# Single-residue changes in a nanobody against a transposase IS200-like domain

The target is a transposase IS200-like domain-containing protein from Gammaproteobacteria.

Target sequence: MTQARSTQISLQDTAYYHCISRCVRRAFLCGEDAYSGKSFEHRRLWLVERMRLLSQVFAIDVCAYAIMSNHYHLVLHVDTATANSWSDEEVAQRWTTLYKAPLLVTRWLNGELKSKAETRKTLELIDDWRERLTGISWFMRNINEYVAREKIISDTHRFDALAISN

Starting nanobody, numbered sequentially: QVQLQESGGGLVQPGGSLRLSCAASGFTFSNYFMRWYRQAPGEEREFVAFINIITGSANYADSVKGRFTISRDNGKNTLYLQMNSLKPEDTAVYFCVARNRNNEDSWGQGTQVTVSS

Backbone model:
């Protein structure tokens, strides 16, 4: 077996994905917003800052990025083993950095739950979040919702994910 | 061994301020979930505040929001609780708590805060 084949097999053992997101109706990041007076180039910086936050929260590494005027590319690495090593509290703290905590989970984090039924329901939510924090669709959805919320583009974003193994 | 040493408690008049410190040793501070709890005489321990491990943002019990501020200094392995606008109902022993990734809690010995005229 040659060194190149060993390298390819090693890359296949890691989950790398090439993700693209683009606006189908309007320019993604180009031009100046006449309403706000802010340039789309400032929005590139916001996108990079958002990716940094998401990389801290998710079990997903941003290995590379390219931000264009009408789309962006990411190379992502999913680290499921890291997510499985997190305690329930760590998962809950990571998830609620990005999303509003349900009251039940807020009370659980504060040590205020006494009911076994409420605790079990809380742990079920946390199990779901653990899985989502390895999910490329959740990662990309957060970025695309952030871009839409900042009123850069009113169109629905579309993304494609392509595994870059082999 | 995880060791936590609280300080800064004392007697203060209503409306006054105190700053509690919790010096930590025996572990890497940034890997622990840090919290403050308190216990009034004859009562169960009550959550006061925690600091989010990712962002460092704070979460507070409703009874202390707007009056207390939690912070941490990872370089000094120290957790702080700034307590302003103190009320008699804030009278308690205040505990620093470090929870590791296995949900095992290490408690300090506590520092007494008494708010009385």
């Amino acid at each position: 077996m040659t060194q190149a084949r060993s390298t390819q097999i090693s890359l296949q053992d890691t989950a790398y994905y090439h993700c693209i997101s683009r606006c189908v109706r309007r320019a993604f990041l180009c031009g100046e917003d006449a309403y706000s007076g802010k340039s789309f180039e400032h929005r590139r910086l916001w996108l990079v800052e958002r990716m940094r936050l998401l990389s801290q929260v998710f079990a997903i590494d941003v290995c590379a990025y390219a931000i264009m005027s009408n789309h962006y590319h990411l190379v992502l690495h999913v680290d499921t083993a890291t997510a499985n090593s997190w305690s329930d509290e760590e998962v809950a703290q990571r998830w609620t950095t990005l999303y509003k905590a349900p009251l039940l989970v807020t009370r659980w984090l504060n040590g205020e739950l006494k009911s076994k039924a409420e605790t079990r329901k809380t742990l079920e939510l946390i199990d779901d979040w653990r899985e989502r924090l390895t999910g490329i669709s959740w990662f990309m959805r957060n970025i695309n919702e952030y871009v839409a919320r900042e009123k850069i583009i009113s169109d629905t974003h579309r993304f494609d994910a392509l595994a870059i193994s082999n | 061994q995880v060791q936590l040493q609280e300080s800064g408690g004392g007697l203060v008049q209503p409306g006054g301020s105190l700053r509690l410190s919790c010096a930590a040793s025996g572990f890497t501070f940034s890997n622990y979930f840090m919290r403050w709890y308190r216990q009034a005489p004859g009562e169960e321990r009550e959550f006061v505040a925690f600091i989010n491990i990712i962002t460092g943002s704070a979460n507070y019990a409703d009874s202390v929001k707007g009056r207390f501020t939690i912070s941490r200094d990872n370089g000094k392995n120290t957790l702080y609780l700034q307590m302003n606008s103190l009320k008699p109902e804030d009278t308690a022993v205040y505990f620093c708590v470090a929870r590791n990734r296995n949900n095992e809690d290490s408690w300090g010995q506590g520092t007494q805060v008494t708010v009385s005229s």

All structures and binding outcomes here are computed, and none is measured.

## Ile53Phe

In the starting template, binder Ile53 in CDR2 packs against target Gln93 and hydrogen-bonds to it through the backbone. The Ile53Phe candidate is predicted to bind far better and becomes the template. Phe53 keeps those contacts and adds target Glu90 and Arg94, probably because its broad ring covers more of the helix. Binder Ile54 also gains packing on target Val57, and binder Arg101 on Glu90.

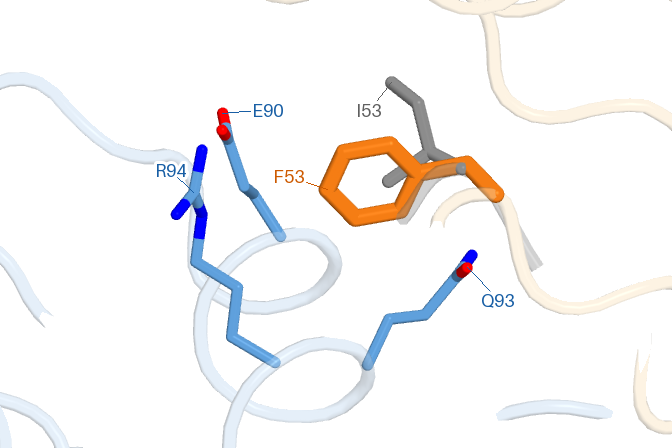
Ile53Phe beside target Glu90, Gln93 and Arg94, with the old side chain gray, the new one orange and target residues blue. Dashes in these pictures mark polar contacts in a single prediction; the description keeps to bonds found in a majority of the models.

## Ile54Val

Binder Ile54 in CDR2 rests on target Val57 and Arg94. With Ile54Val, modelled binding is weaker than the template's. The shorter valine retains only Arg94, suggesting that hydrophobic reach matters here. Binder Phe50 also loses contact with target Gln93.

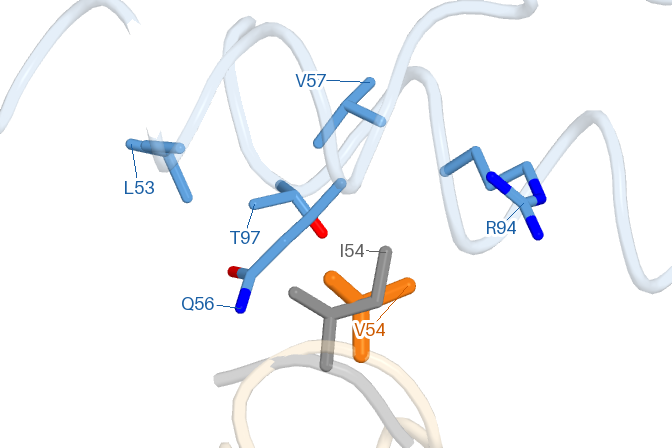
Ile54Val with target Gln56, Val57, Arg94 and Thr97.

## Ile51Val

Binder Ile51 in CDR2 only grazes target Gln93. The predicted effect of Ile51Val is neutral, and the template stands. Valine is equally peripheral, so the missing carbon apparently costs little.

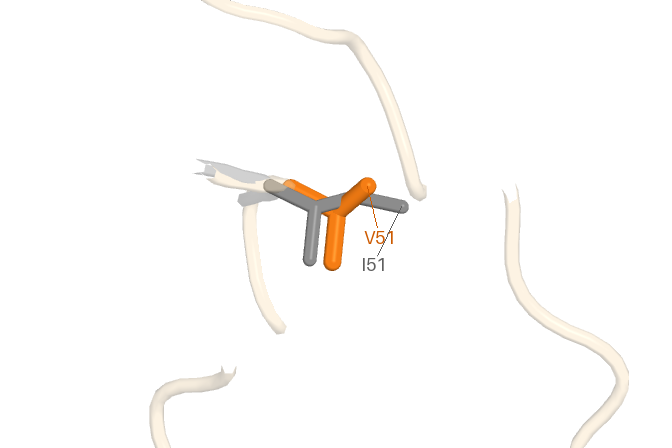
Ile51Val, with no target residue near enough to draw.

## Phe53Pro

Binder Phe53 lies across target Glu90, Gln93 and Arg94. Introducing Phe53Pro gives far looser predicted binding. No reliable complex emerges. Proline lacks both the aromatic ring and a backbone NH, and may also distort the loop.

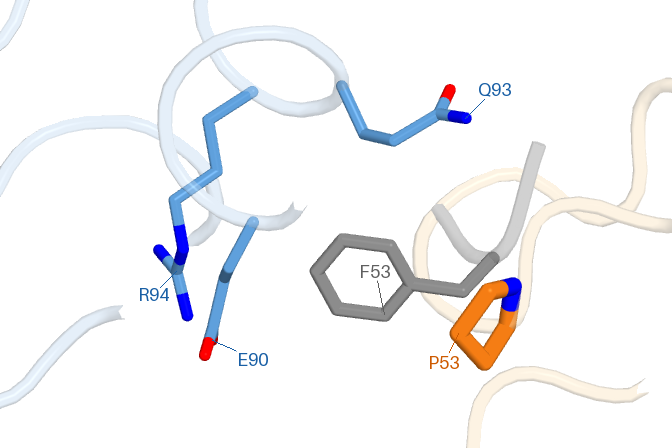
Phe53Pro with target Glu90, Gln93 and Arg94.

## Phe33His

Binder Phe33 in CDR1 packs against target Glu89, Glu90 and Gln93. Swapping in histidine leaves a much weaker binder in the prediction. Its placement is uncertain. A smaller, polar ring probably covers the carbon portions of these side chains less well.

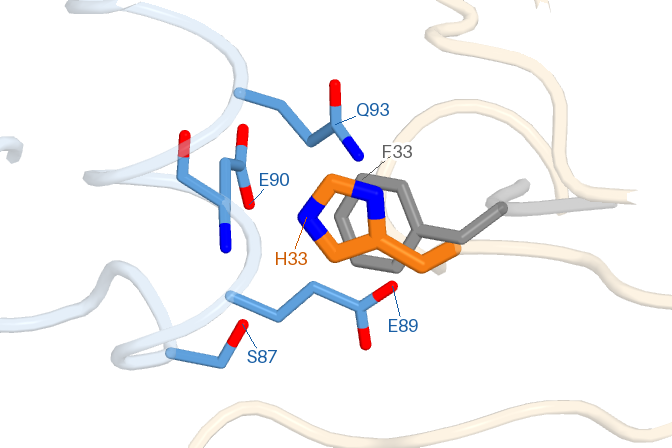
Phe33His with target Glu89, Glu90 and Gln93.

## Phe50Ser

Binder Phe50 in CDR2 contacts target Gln93 and Leu109. Against the template, Phe50Ser is predicted to bind far worse. Serine makes no lasting contact and likely leaves the hydrophobic Leu109 uncovered. Binder Asn59 gains a hydrogen bond to target Asn110, which evidently does not compensate.

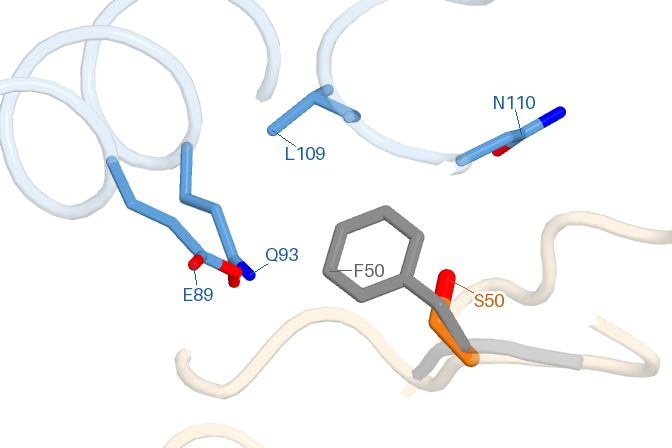
Phe50Ser with target Gln93, Leu109 and Asn110.

## Arg99Asn

Binder Arg99 in CDR3 forms a salt bridge with target Glu89. Computed binding for Arg99Asn is much weaker than the template's. The candidate has no dependable pose. Asparagine cannot form the bridge, but this alone does not establish the cause.

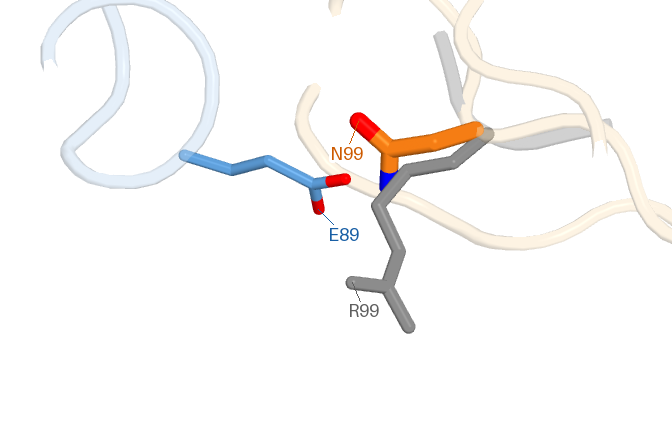
Arg99Asn laid onto the template's pose, with target Glu89.

## Asn103Arg

Binder Asn103 in CDR3 brushes target Glu89. The predicted effect of Asn103Arg is strongly unfavorable. Arginine finds no stable partner, while packing is lost between binder Phe50 and target Gln93 and between binder Arg101 and target Glu90. A long, positive side chain may disturb this already arginine-rich loop.

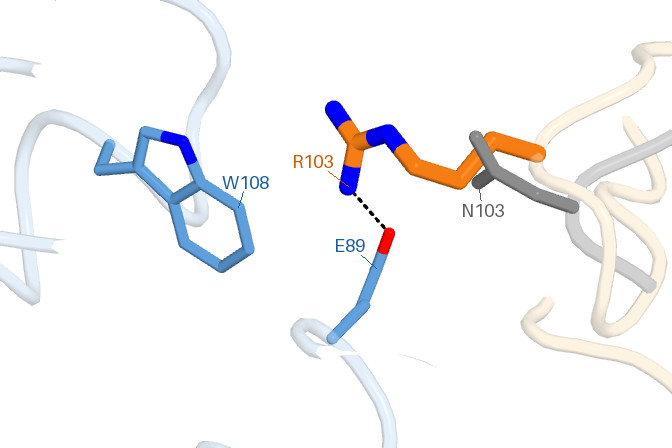
Asn103Arg with target Glu89 and Trp108.

## Phe50Leu

Binder Phe50 spans target Gln93 and Leu109. Introducing Phe50Leu tightens predicted binding, and the change is carried forward. Leu50 packs on Leu109 alone, and binder Asn59 gains a hydrogen bond to target Asn110. Because that bond also appears with serine, the likely advantage is making room for it while keeping hydrophobic contact.

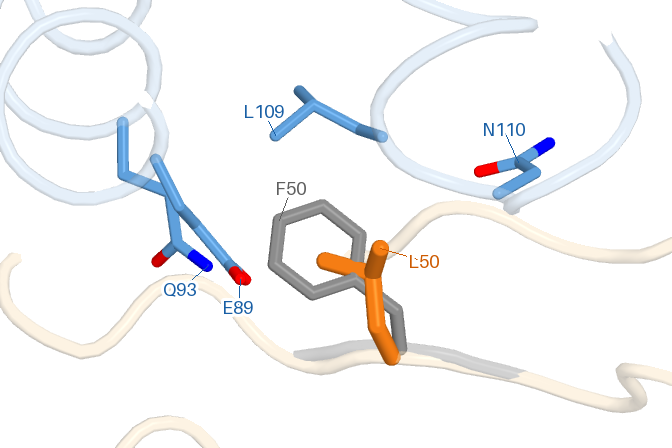
Phe50Leu with target Gln93, Leu109 and Asn110.

## Asn102Gly

Binder Asn102 in CDR3 has no persistent target contact. With glycine swapped in, the candidate is expected to bind like the template, which is retained. Gly102 makes no steady contact either, consistent with a position outside the interface.

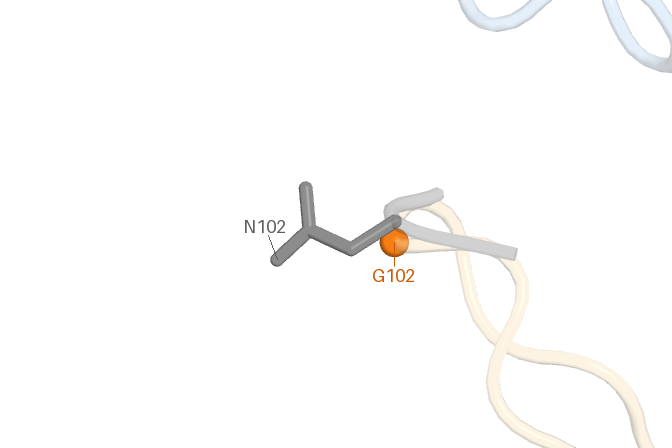
Asn102Gly, with no target residue close enough to show.

## Thr55Asn

Binder Thr55 in CDR2 packs against target Thr97. The Thr55Asn candidate is predicted to bind better and becomes the template. Asn55 keeps the packing and adds a hydrogen bond to the Thr97 backbone, which its longer amide side chain probably reaches more easily. Binder Ile54 now packs on Thr97 too.

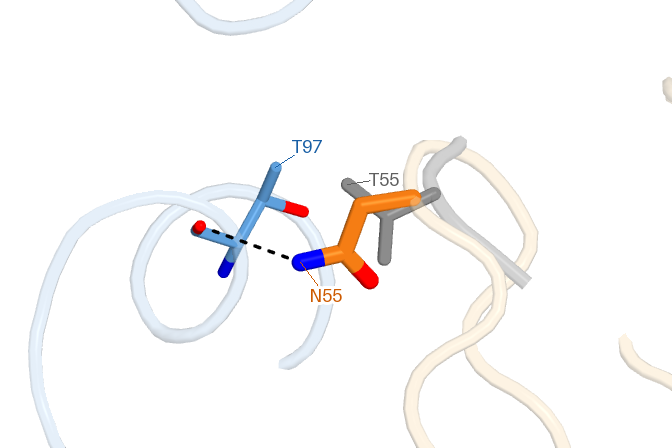
Thr55Asn with target Thr97.

## Arg99Val

Binder Arg99 pairs with the negative charge of target Glu89. Modelled binding for Arg99Val is on par with the template's, and the change is not adopted. Valine hardly reaches Glu89, so the salt bridge appears dispensable in this template. The contacts do not explain why asparagine fares so differently, though that candidate comes from an earlier template.

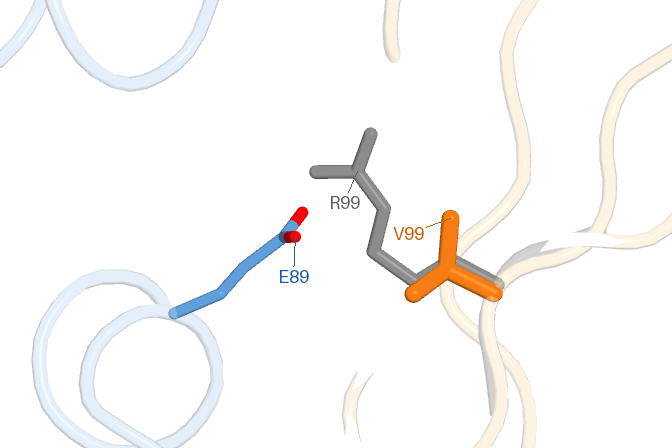
Arg99Val with target Glu89.

## Asn103Glu

Binder Asn103 sits at the fringe of target Glu89. Asn103Glu has essentially no predicted effect, so the template stays. Glu103 packs on target Ser87, in a loop, but this edge contact seems to add little.

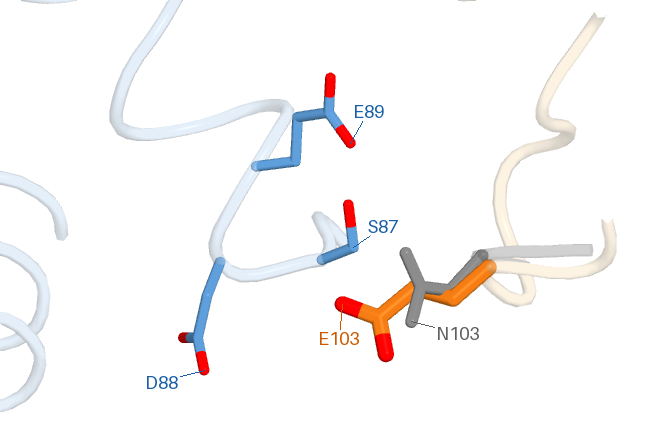
Asn103Glu with target Ser87, Asp88 and Glu89.

## Phe33Asn

Binder Phe33 covers target Glu89, Glu90 and Gln93. Introducing Phe33Asn greatly loosens predicted binding. As with histidine, no trustworthy pose results, suggesting that this patch needs a large nonpolar face despite its polar residues.

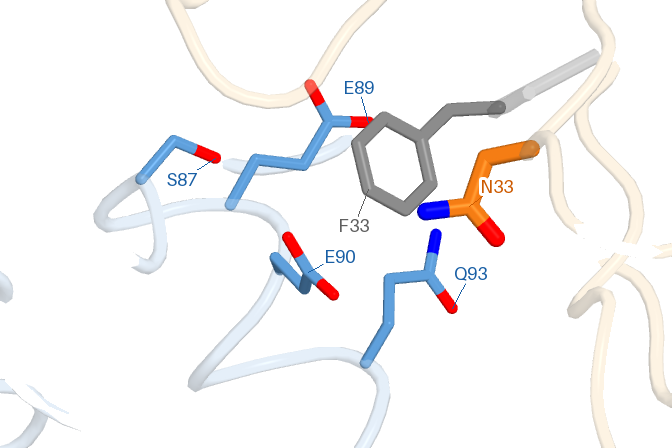
Phe33Asn with target Glu89, Glu90 and Gln93.

## Arg35Trp

Binder Arg35 in CDR1 forms a salt bridge with target Glu89 and a hydrogen bond to the backbone of target Leu109. Swapping in tryptophan yields a far weaker predicted binder. The complex is not modelled with confidence. A rigid, uncharged indole probably cannot link these sites and may crowd the interface.

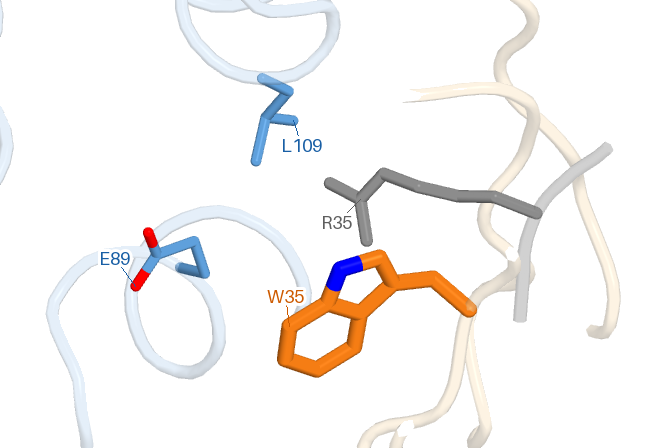
Arg35Trp with target Glu89 and Leu109.

## Ile54Gly

Binder Ile54 now nestles among target Gln56, Val57, Arg94 and Thr97. The Ile54Gly candidate is predicted to bind far worse than the template. It has no convincing pose. Together with valine, it suggests that the penalty grows as the side chain shrinks, although added loop flexibility may contribute.

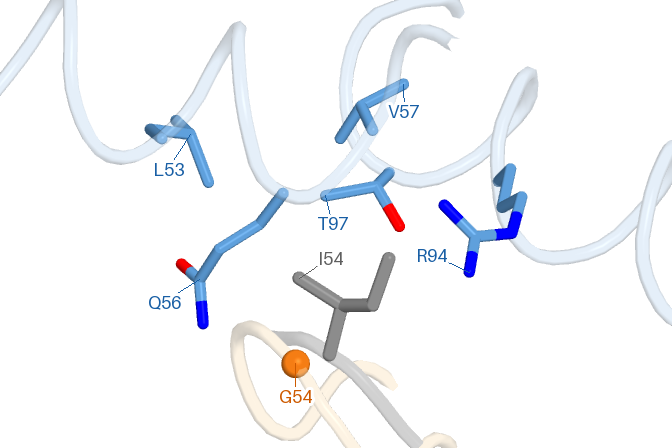
Ile54Gly laid onto the template's pose, with target Gln56, Val57, Arg94 and Thr97.

## Asn103Gly

Binder Asn103 makes only glancing contact with target Glu89. Computed binding for Asn103Gly roughly matches that of the template, which is kept. Glycine has no steady contact, so the arginine penalty here likely reflects what arginine introduces more than the loss of asparagine.

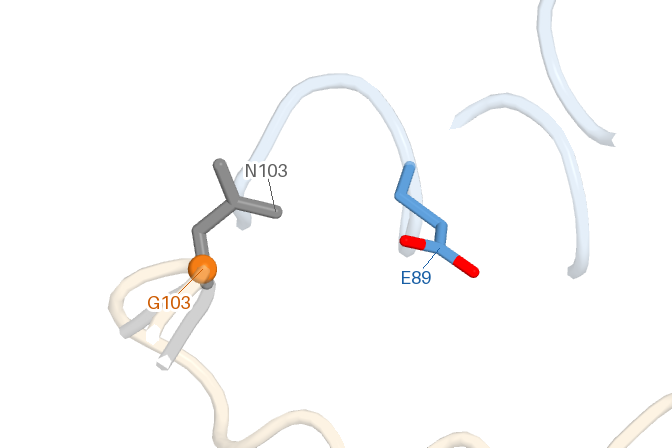
Asn103Gly with target Glu89.

## Arg101Gly

Binder Arg101 in CDR3 packs on and forms a salt bridge with target Glu90, but lies near the like-charged target Arg94. The predicted effect of Arg101Gly is neutral, leaving the template unchanged. Gly101 just skims target Ser87. Relief of repulsion may offset the lost attraction.

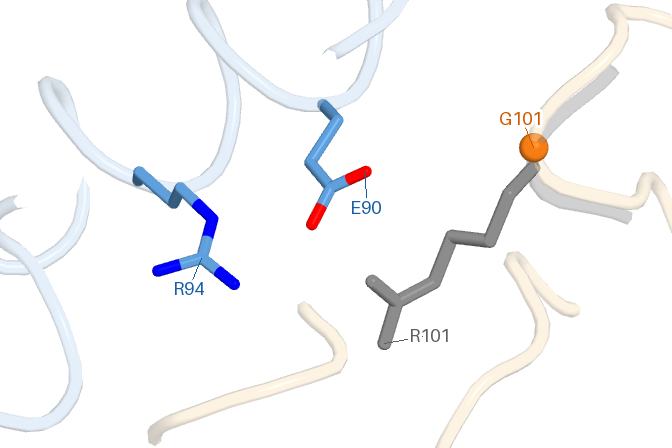
Arg101Gly with target Glu90 and Arg94.

## Final design

The best design combines Phe50Leu, Ile53Phe and Thr55Asn, all in CDR2. It is predicted to bind far better than the starting nanobody, with a confidently modelled interface.

Final sequence: QVQLQESGGGLVQPGGSLRLSCAASGFTFSNYFMRWYRQAPGEEREFVALINFINGSANYADSVKGRFTISRDNGKNTLYLQMNSLKPEDTAVYFCVARNRNNEDSWGQGTQVTVSS

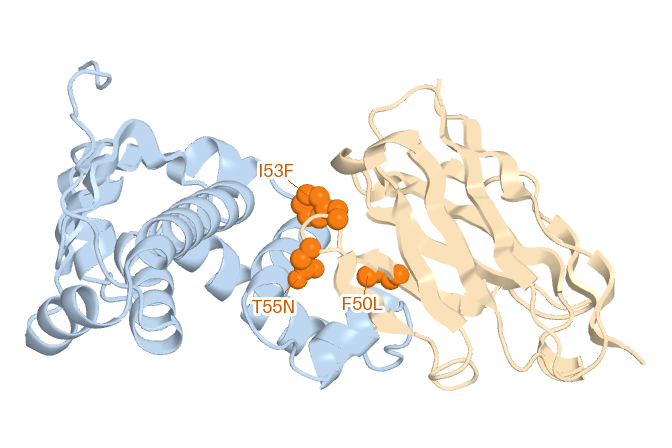
The final complex, with the target pale blue, the binder pale orange and side chains that differ from the start as orange spheres.

## What the predictions favor

The predictions favor large hydrophobic side chains against the target's helices: binder Phe33 over Glu89, Glu90 and Gln93, binder Phe53 over Gln93 and Arg94, and binder Ile54 among Gln56, Val57, Arg94 and Thr97. Against target Leu109, binder position 50 does best with leucine, which is nonpolar but more compact than phenylalanine.

The favored polar contacts come from binder Arg35, linking target Glu89 to the Leu109 backbone, and binder Asn55, reaching the target's Thr97 backbone. Binder Asn52 hydrogen-bonds to target Gln93 and Thr97, while binder Asn59 and framework Phe47 meet target Asn110, but these positions are untested.

The CDR3 salt bridges appear individually dispensable, since binder Val99 and Gly101 each preserve predicted binding, as do Val51, Gly102, and glutamate or glycine at 103. The predictions argue against small or polar replacements at binder position 33, serine at 50, proline at 53, shorter side chains at 54, tryptophan at 35, asparagine at 99 and arginine at 103.